Q: How does a small helical binder grip a surface where leucines and isoleucines lie among lysines and aspartates? It has to cover the greasy side chains without stranding the charges. The target here is an ASCH domain-containing protein from Clostridium.

Target sequence: MNHNMNLTEKYFRLLESGIKDIEVRLLDKKRSILKEGDTITFTNQNKEIVTKIIKISTFNSVIDLVDSVPLSRIGLSNLKSIATKEILDIYPKEKLNDHKILAIEIKKIST

Starting minibinder: SIEEIEEEIVDTRLMILELQEQIEEEKEKEGKETEEEKEERKKRIVQLEFKKDQLMKLLGVLLKKKAEQ

Predicted structure:
Amino acid sequence: MNHNMNLTEKYFRLLESGIKDIEVRLLDKKRSILKEGDTITFTNQNKEIVTKIIKISTFNSVIDLVDSVPLSRIGLSNLKSIATKEILDIYPKEKLNDHKILAIEIKKIST
Amino acid sequence: SIEEIEEEIVDTRLMILELQEQIEEEKEKEGKETEEEKEERKKRIVQLEFKKDQLMKLLGVLLKKKAEQ
């Protein structure tokens, strides 16, 4: 199955370069249907990158995520304190309390 | 390395202090507030307290890692 996701310019460029190969999202109803082997089409403006889901990991908290996942592969700071703040500035308390966090390892598809 | 962990501890403590200052500033706001403005201020305090709590948890993890070195 193919899924569509938008990325901001910063993260899209990191994916393009190969530095980023892990996507972080909240495990809500929309994301509950993601499965390993599915494809994700990442879009920024008029550009697309098609990827395959290699592995999905689930975390109970931001702290568990930043302690467990290589932060540069997500596109975050390598300093856990800064990466934690970056995530907390994106998601309010209610979202983080209501949802587990997905780390989605992806691989760009070559033709 | 122990030095990288100590740097992260310092950074984490500084972020916690900054958040505490922001919380105190929000609580000390005075003057005539509409009910809407008061409710928005309460929401901001809740988000700031949550961020501080998460960084305090990170600090605990870092301190444990330092002790294991």
């Amino acid at each position: 199955m193919n899924h569509n996701m938008n990325l901001t310019e910063k993260y899209f460029r990191l994916l393009e370069s190969g530095i980023k190969d892990i996507e972080v999202r909240l495990l809500d109803k929309k994301r509950s249907i993601l499965k390993e082997g599915d494809t994700i089409t990442f879009t920024n403006q008029n550009k697309e990158i098609v990827t395959k889901i290699i592995k999905i990991s689930t975390f109970n908290s931001v702290i568990d995520l930043v302690d467990s996942v290589p932060l540069s592969r997500i596109g975050l700071s390598n300093l856990k304190s800064i990466a934690t703040k970056e995530i907390l500035d994106i998601y309010p308390k209610e979202k983080l309390n209501d949802h587990k966090i997905l780390a989605i390892e992806i691989k760009k598809i070559s033709t | 390395s122990i030095e990288e962990i100590e740097e992260e501890i310092v950074d984490t403590r500084l972020m916690i202090l900054e958040l505490q200052e922001q919380i105190e500033e929000e609580k000390e706001k005075e003057g005539k507030e509409t009910e809407e403005e008061k409710e928005e201020r309460k929401k901001r305090i809740v988000q700031l307290e949550f961020k501080k709590d998460q960084l305090m948890k990170l600090l605990g993890v870092l301190l444990k890692k330092k002790a294991e070195q």

A: The binder presents two helices. The first carries Glu8 and Met15 against target residues Leu79 to Ile82. The second runs from Gln47, beside target Pro92, to Lys65, beside target Asp67. All structures and effects on binding here are computational predictions, not measurements. Each variant mutates the best binder so far, the template, and is compared with it.

Q: I need a binder at least as good as the template. Does M15F with V61M clear that bar?

A: Yes, it is predicted to match it, though the template stays. Phe15 keeps methionine's contacts with target Ser81 and Ile82 and adds Lys85. Val61 only grazes the target, while Met61 rests against its Asp67 and Lys80. The added contacts bring no evident net gain.

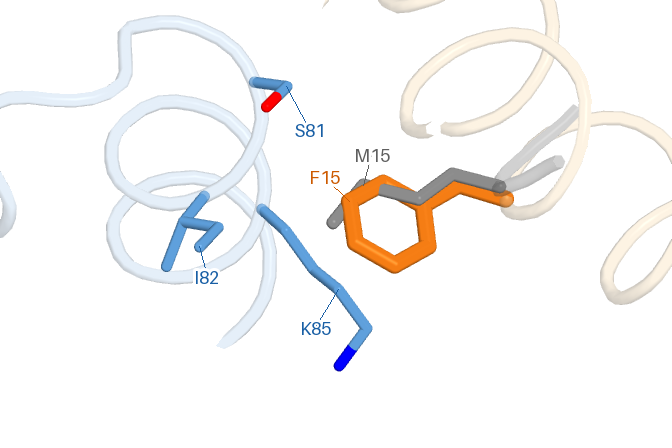
M15F beside target Ser81, Ile82 and Lys85, with the old side chain gray, the new one orange and target residues blue. Dashes in these pictures mark polar contacts in a single prediction; a bond that most other predictions lack is treated as absent in the text.

Q: Do E8D, Q47N and F50D improve recognition of the target?

A: No, predicted recognition worsens greatly, with no reliable placement of the binder. In the template, Glu8 and Gln47 hydrogen-bond to the target backbone at Lys80 and Lys93, and shorter side chains may not reach. Asp50 also puts a charge where phenylalanine covers target Leu88, Lys93 and Leu96.

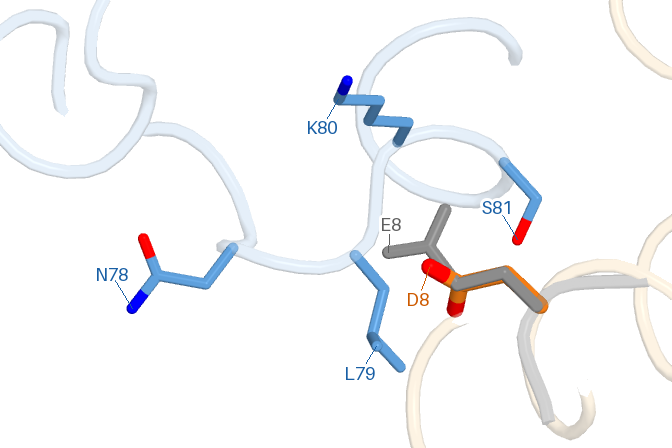
E8D laid onto the template's pose, near target Leu79, Lys80 and Ser81.

Q: Do K51Y, Q54L and L58F compromise binding?

A: Yes, severely, in the prediction. Tyr51 cannot keep lysine's salt bridge to target Asp89, Leu54 removes an amide beside target Leu88, and Phe58 may crowd leucine's place against target Ile63, Lys80 and Ser81. With no dependable structure, these remain inferences.

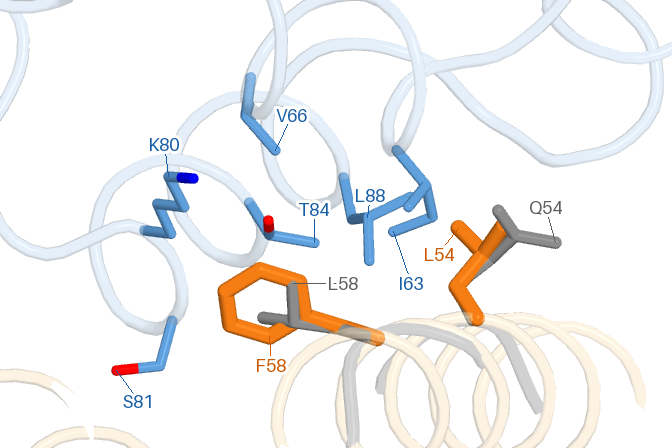
L58F and Q54L laid onto the template's pose, near target Ile63, Lys80, Ser81 and Leu88.

Q: Does E8L with L55M reduce the binder's hold?

A: Yes, the modelled hold is much reduced, and the pose is uncertain. Leu8 cannot make glutamate's hydrogen bond to the backbone of target Lys80. The longer Met55 may also fit target Thr84 less well than leucine does.

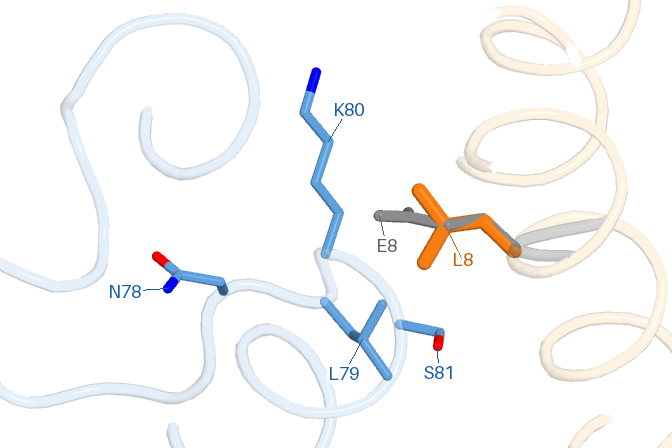
E8L laid onto the template's pose, near target Asn78 to Ser81.

Q: Is E8W with V46T beneficial, detrimental or neutral?

A: Strongly detrimental, as computed, with no trustworthy complex. Val46 only brushes target Lys93, whereas Trp8 puts a bulky ring where glutamate fits against target Leu79 and Lys80. That makes position 8 the likelier cause, although it is not isolated.

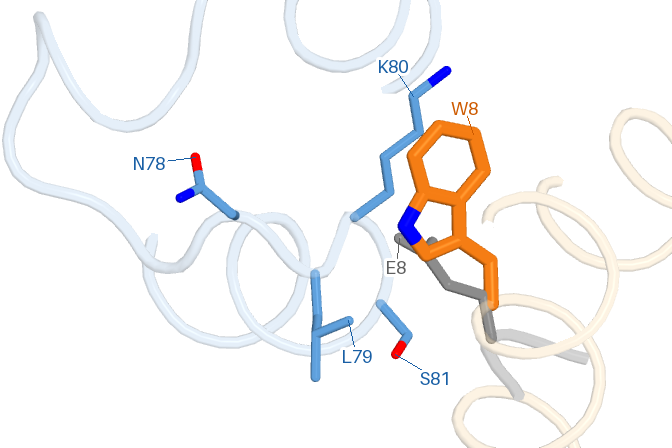
E8W near target Asn78, Leu79, Lys80 and Ser81.

Q: Is the M15Y, F50Q variant going to bind worse?

A: Yes, it is expected to bind far worse, and it finds no clear pose. Gln50 takes the aromatic surface away from target Leu88 and Leu96. A ring at position 15, beside target Ile82, is tolerated in the Phe15 variant, so suspicion falls on Gln50 or tyrosine's hydroxyl.

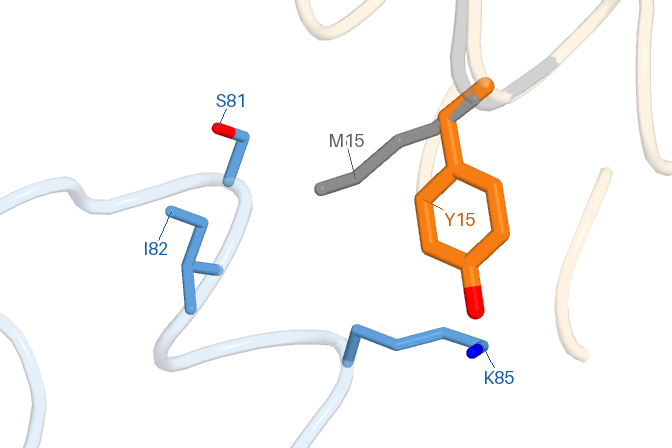
M15Y laid onto the template's pose, near target Ser81, Ile82 and Lys85.

Q: Is F50A with Q54I at least as good as the template?

A: No, it is predicted to fall far short, without a settled placement. Phe50 and Gln54 both lean on target Leu88. Alanine probably leaves a gap, and isoleucine, branched close to the backbone, may not reproduce glutamine's fit.

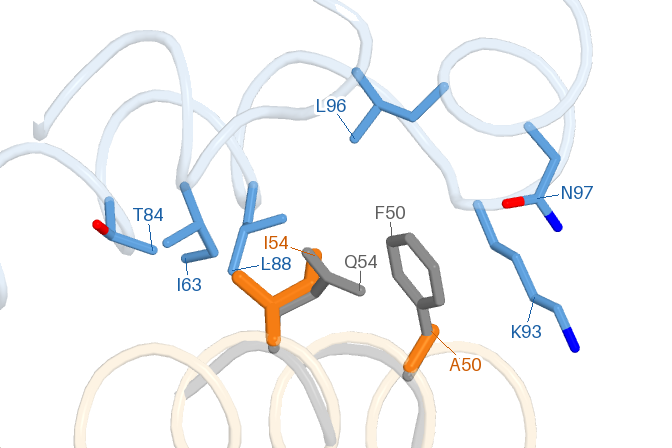
F50A and Q54I laid onto the template's pose, near target Leu88, Lys93 and Leu96.

Q: Do V46Q, Q47E and Q54L give better recognition?

A: No, computed recognition is far poorer, and the binder's position is unresolved. Gln47 hydrogen-bonds to target Glu94 and the Lys93 backbone. Glutamate has the same shape, but loses the amide donor and may repel target Glu94. The changes at position 46, near target Lys93, and position 54, on target Leu88, could contribute.

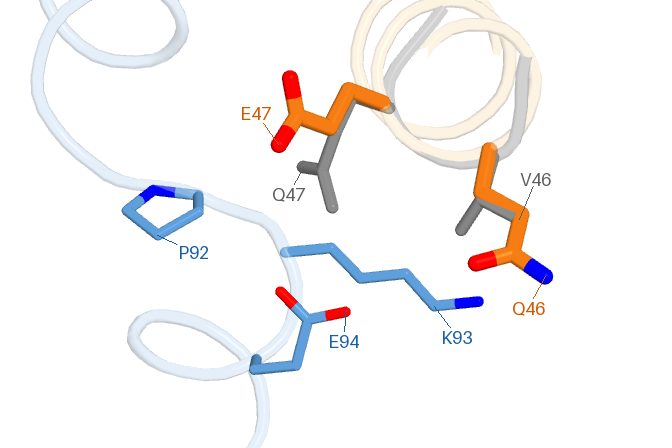
Q47E and V46Q laid onto the template's pose, near target Pro92, Lys93 and Glu94.

Q: Do D11M, T12S and K51Q compromise binding?

A: No, they give a large predicted improvement, and this becomes the template. Gln51 trades lysine's salt bridge with target Asp89 for a hydrogen bond, keeps touching target Leu88 while bonding to its backbone, and also meets target Lys85. Gln47 lets go of target Glu94 and gains bonds to the target backbone at Leu88 and Tyr91. Positions 11 and 12 still only skim the target, so the network of amide bonds is the plausible explanation, though the three mutations share the credit.

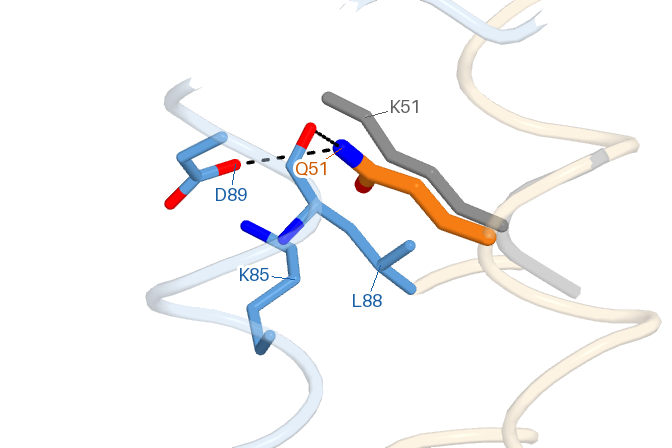
K51Q beside target Lys85, Leu88 and Asp89.

Q: Do E7S, V46M and Q47R loosen the hold?

A: Yes, the predicted hold is reduced. Arg47 bonds to the target backbone at Leu88 and Asp89, but gives up glutamine's contacts with target Tyr91, Pro92 and Lys93. Gln51 loses its own backbone bond too, suggesting that arginine disturbs the network. Ser7 loses a faint touch on target Leu79, and position 46 stays marginal.

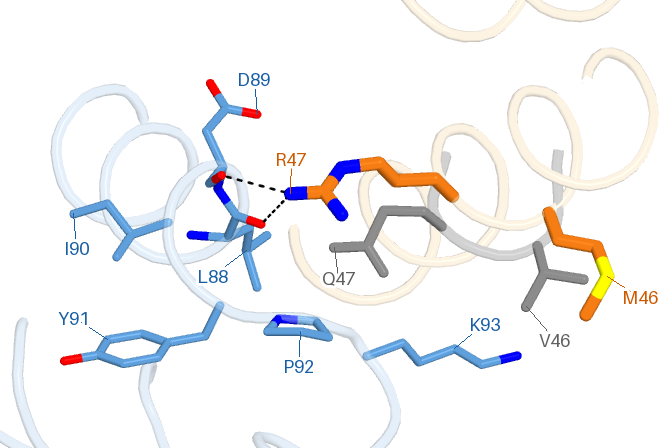
Q47R and V46M beside target Leu88 to Lys93.

Q: Choose a label for Q47H, Q51R and L55V: beneficial, detrimental or neutral.

A: Detrimental by a wide computed margin, with no credible pose. Both glutamines that bond to the target backbone around Leu88 are gone, and histidine and arginine probably cannot copy their geometry. Val55 also has less reach than leucine toward target Ser81 and Thr84.

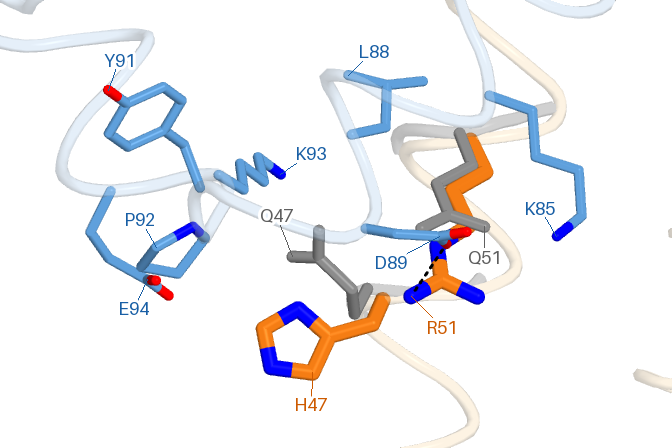
Q51R and Q47H near target Lys85, Leu88, Asp89, Tyr91 and Lys93.

Q: Does L62F with K65R measure up to the template?

A: Yes, it surpasses it in the prediction and takes its place. Leu62 has no steady contact, but Phe62 lies against target Lys80, whose long hydrocarbon stem can suit a ring. Arg65 keeps lysine's salt bridge to target Asp67 and its nearness to the like charge of target Lys80. Elsewhere, Glu8 gains a hydrogen bond to target Ser81, and Met11 settles on target Ser81 and Ile82, while Leu55 and Leu58 lose target Ser81 and Lys80 respectively.

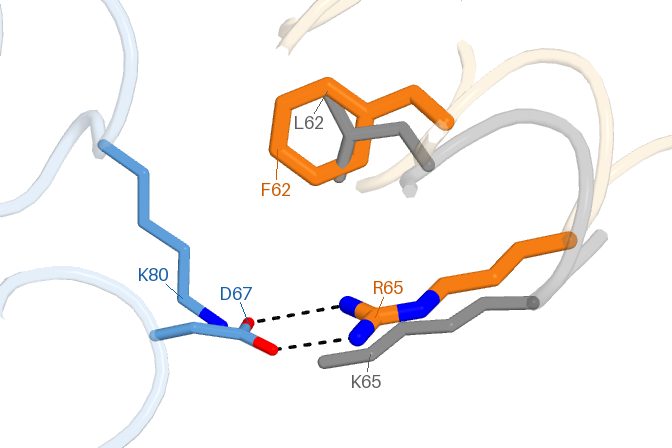
K65R and L62F beside target Asp67 and Lys80.

Q: Does E21K with V61M improve recognition?

A: Yes, modelled recognition improves, and both mutations join the template. Met61 reaches target Asp67, where valine makes no lasting contact. Position 21 has no steady target contact before or after, so contacts cannot explain any part it plays. V61M is neutral when paired with M15F earlier, so the gain may depend on the new surroundings or on Lys21.

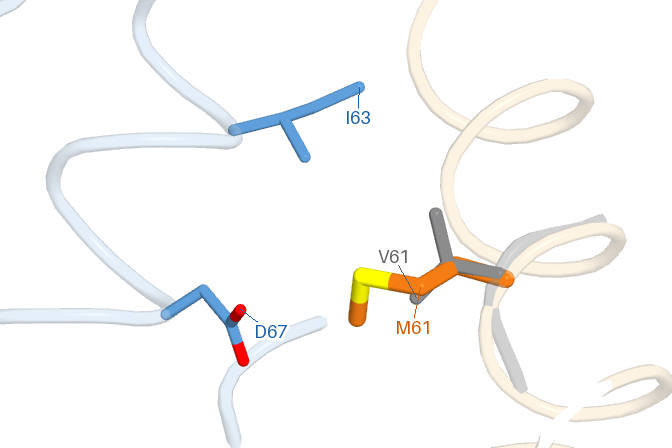
V61M beside target Ile63 and Asp67.

Q: Does E7L with F50D compromise binding?

A: Yes, predicted binding suffers badly, and no convincing complex forms. Glu7 now rests on target Leu79, so replacing it may matter. Asp50 is the stronger suspect, since burying a carboxylate against target Leu88 and Leu96 would be costly, and every variant lacking Phe50 fares far worse.

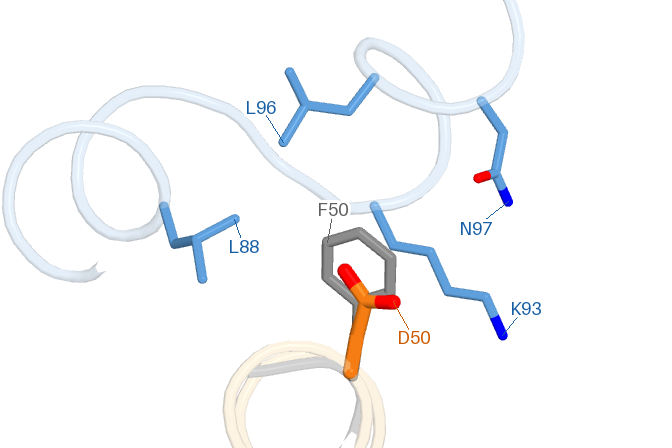
F50D laid onto the template's pose, near target Leu88, Lys93 and Leu96.

Q: Does M61K with F62L weaken the grip?

A: Yes, the computed grip weakens. Where methionine simply touches target Asp67, Lys61 forms salt bridges with target Asp64 and Asp67 and contacts Ile63. But Leu62 loses the ring's contact with target Lys80, and Met11 slips off target Ser81, although Leu55 and Leu58 regain their old contacts. The new salt bridges apparently do not make up the loss, perhaps because water competes for those charges.

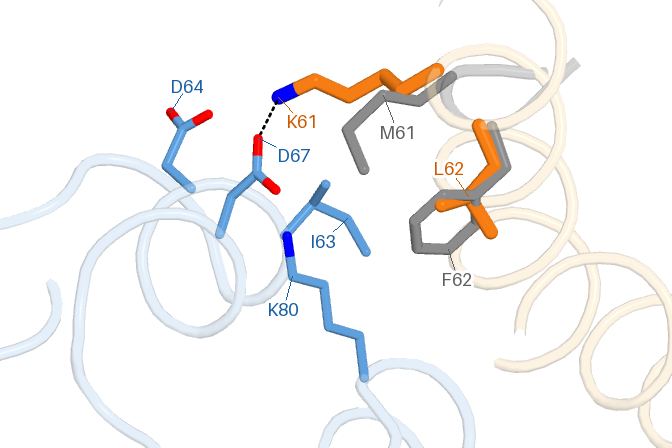
M61K and F62L beside target Ile63, Asp64, Asp67 and Lys80.

Q: Which label fits M15T with R65N: beneficial, detrimental or neutral?

A: Detrimental, by prediction. Met15 spans target Ser81, Ile82 and Lys85, while the shorter Thr15 reaches only the last. Asn65 loses the salt bridge to target Asp67. New hydrogen bonds from Ser12 and the Glu8 backbone to target Ser81 seem not to compensate.

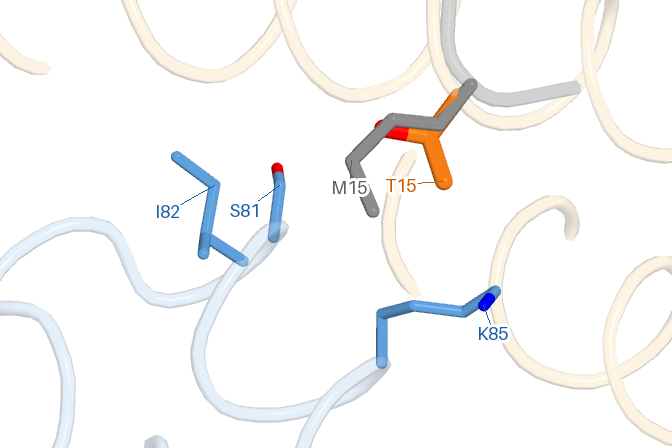
M15T beside target Ser81, Ile82 and Lys85.

Q: Is the L19R, L58K variant going to bind worse?

A: Yes, far worse is the expectation, and its pose is unreliable. Leu19 lies against target Lys85, which could repel arginine. Leu58 sits on target Ile63 and Ser81, where lysine would probably bury an unpaired charge.

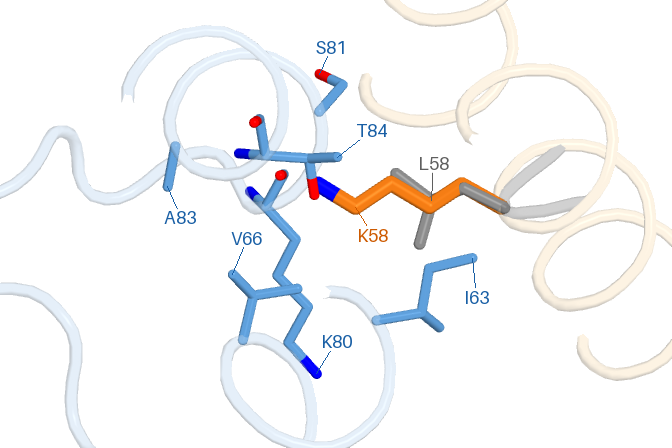
L58K laid onto the template's pose, near target Ile63, Val66, Lys80 and Ser81.

Q: Does the E8K, R13N, Q51K variant at least equal the template?

A: No, it falls far below in the prediction, with no secure placement. Lys8 reverses the charge of a residue that hydrogen-bonds to target Lys80 and Ser81. Lys51 restores the starting residue, presumably losing the bond to the backbone of target Leu88. Arg13 has no steady target contact to lose.

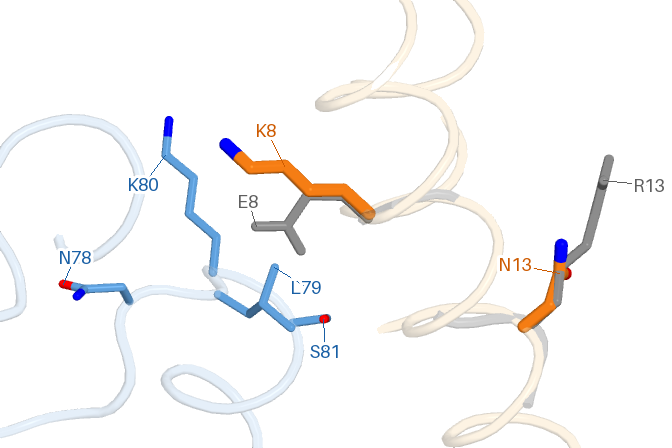
E8K and R13N laid onto the template's pose, near target Asn78 to Ser81.

Q: Which design is best overall?

A: The one carrying D11M, T12S, E21K, K51Q, V61M, L62F and K65R. It is predicted to bind far better than the start, with a confidently modelled interface.

Final sequence: SIEEIEEEIVMSRLMILELQKQIEEEKEKEGKETEEEKEERKKRIVQLEFQKDQLMKLLGMFLKRKAEQ

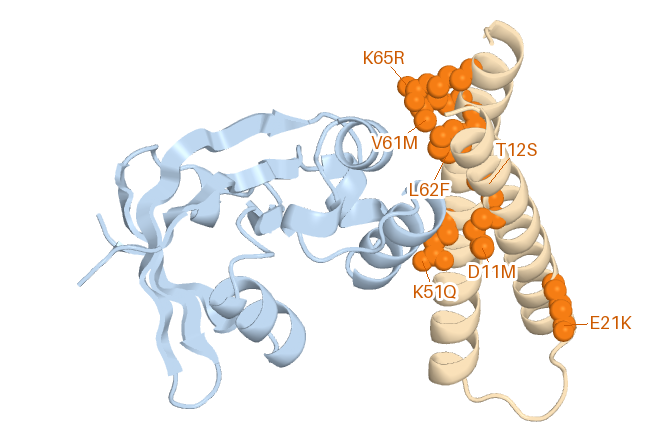
The whole final complex, with the target pale blue, the binder pale orange and side chains that differ from the start as orange spheres.

Q: What does this target want from a binder?

A: The predictions favor polar side chains that reach its backbone: Glu8 at target Lys80 and Ser81, and the neutral amides Gln47 and Gln51 along target Leu88 to Lys93. They favor nonpolar cover alongside, with Phe50 on target Leu88 and Leu96, Leu55 on target Thr84, Leu58 on target Ile63, and Met11 and Met15 on target Ser81 and Ile82. Gln54 also rests on target Leu88. Toward the end of the second helix, the preferred set is an aromatic Phe62 against target Lys80, with a long, uncharged Met61 and a positive Arg65 at target Asp67.

Because the mutations come in groups, each single preference is an inference. Still, the predictions argue against replacing Glu8 or those glutamines, removing the ring at position 50, putting a charge at position 50 or 58, and giving up nonpolar packing for extra salt bridges.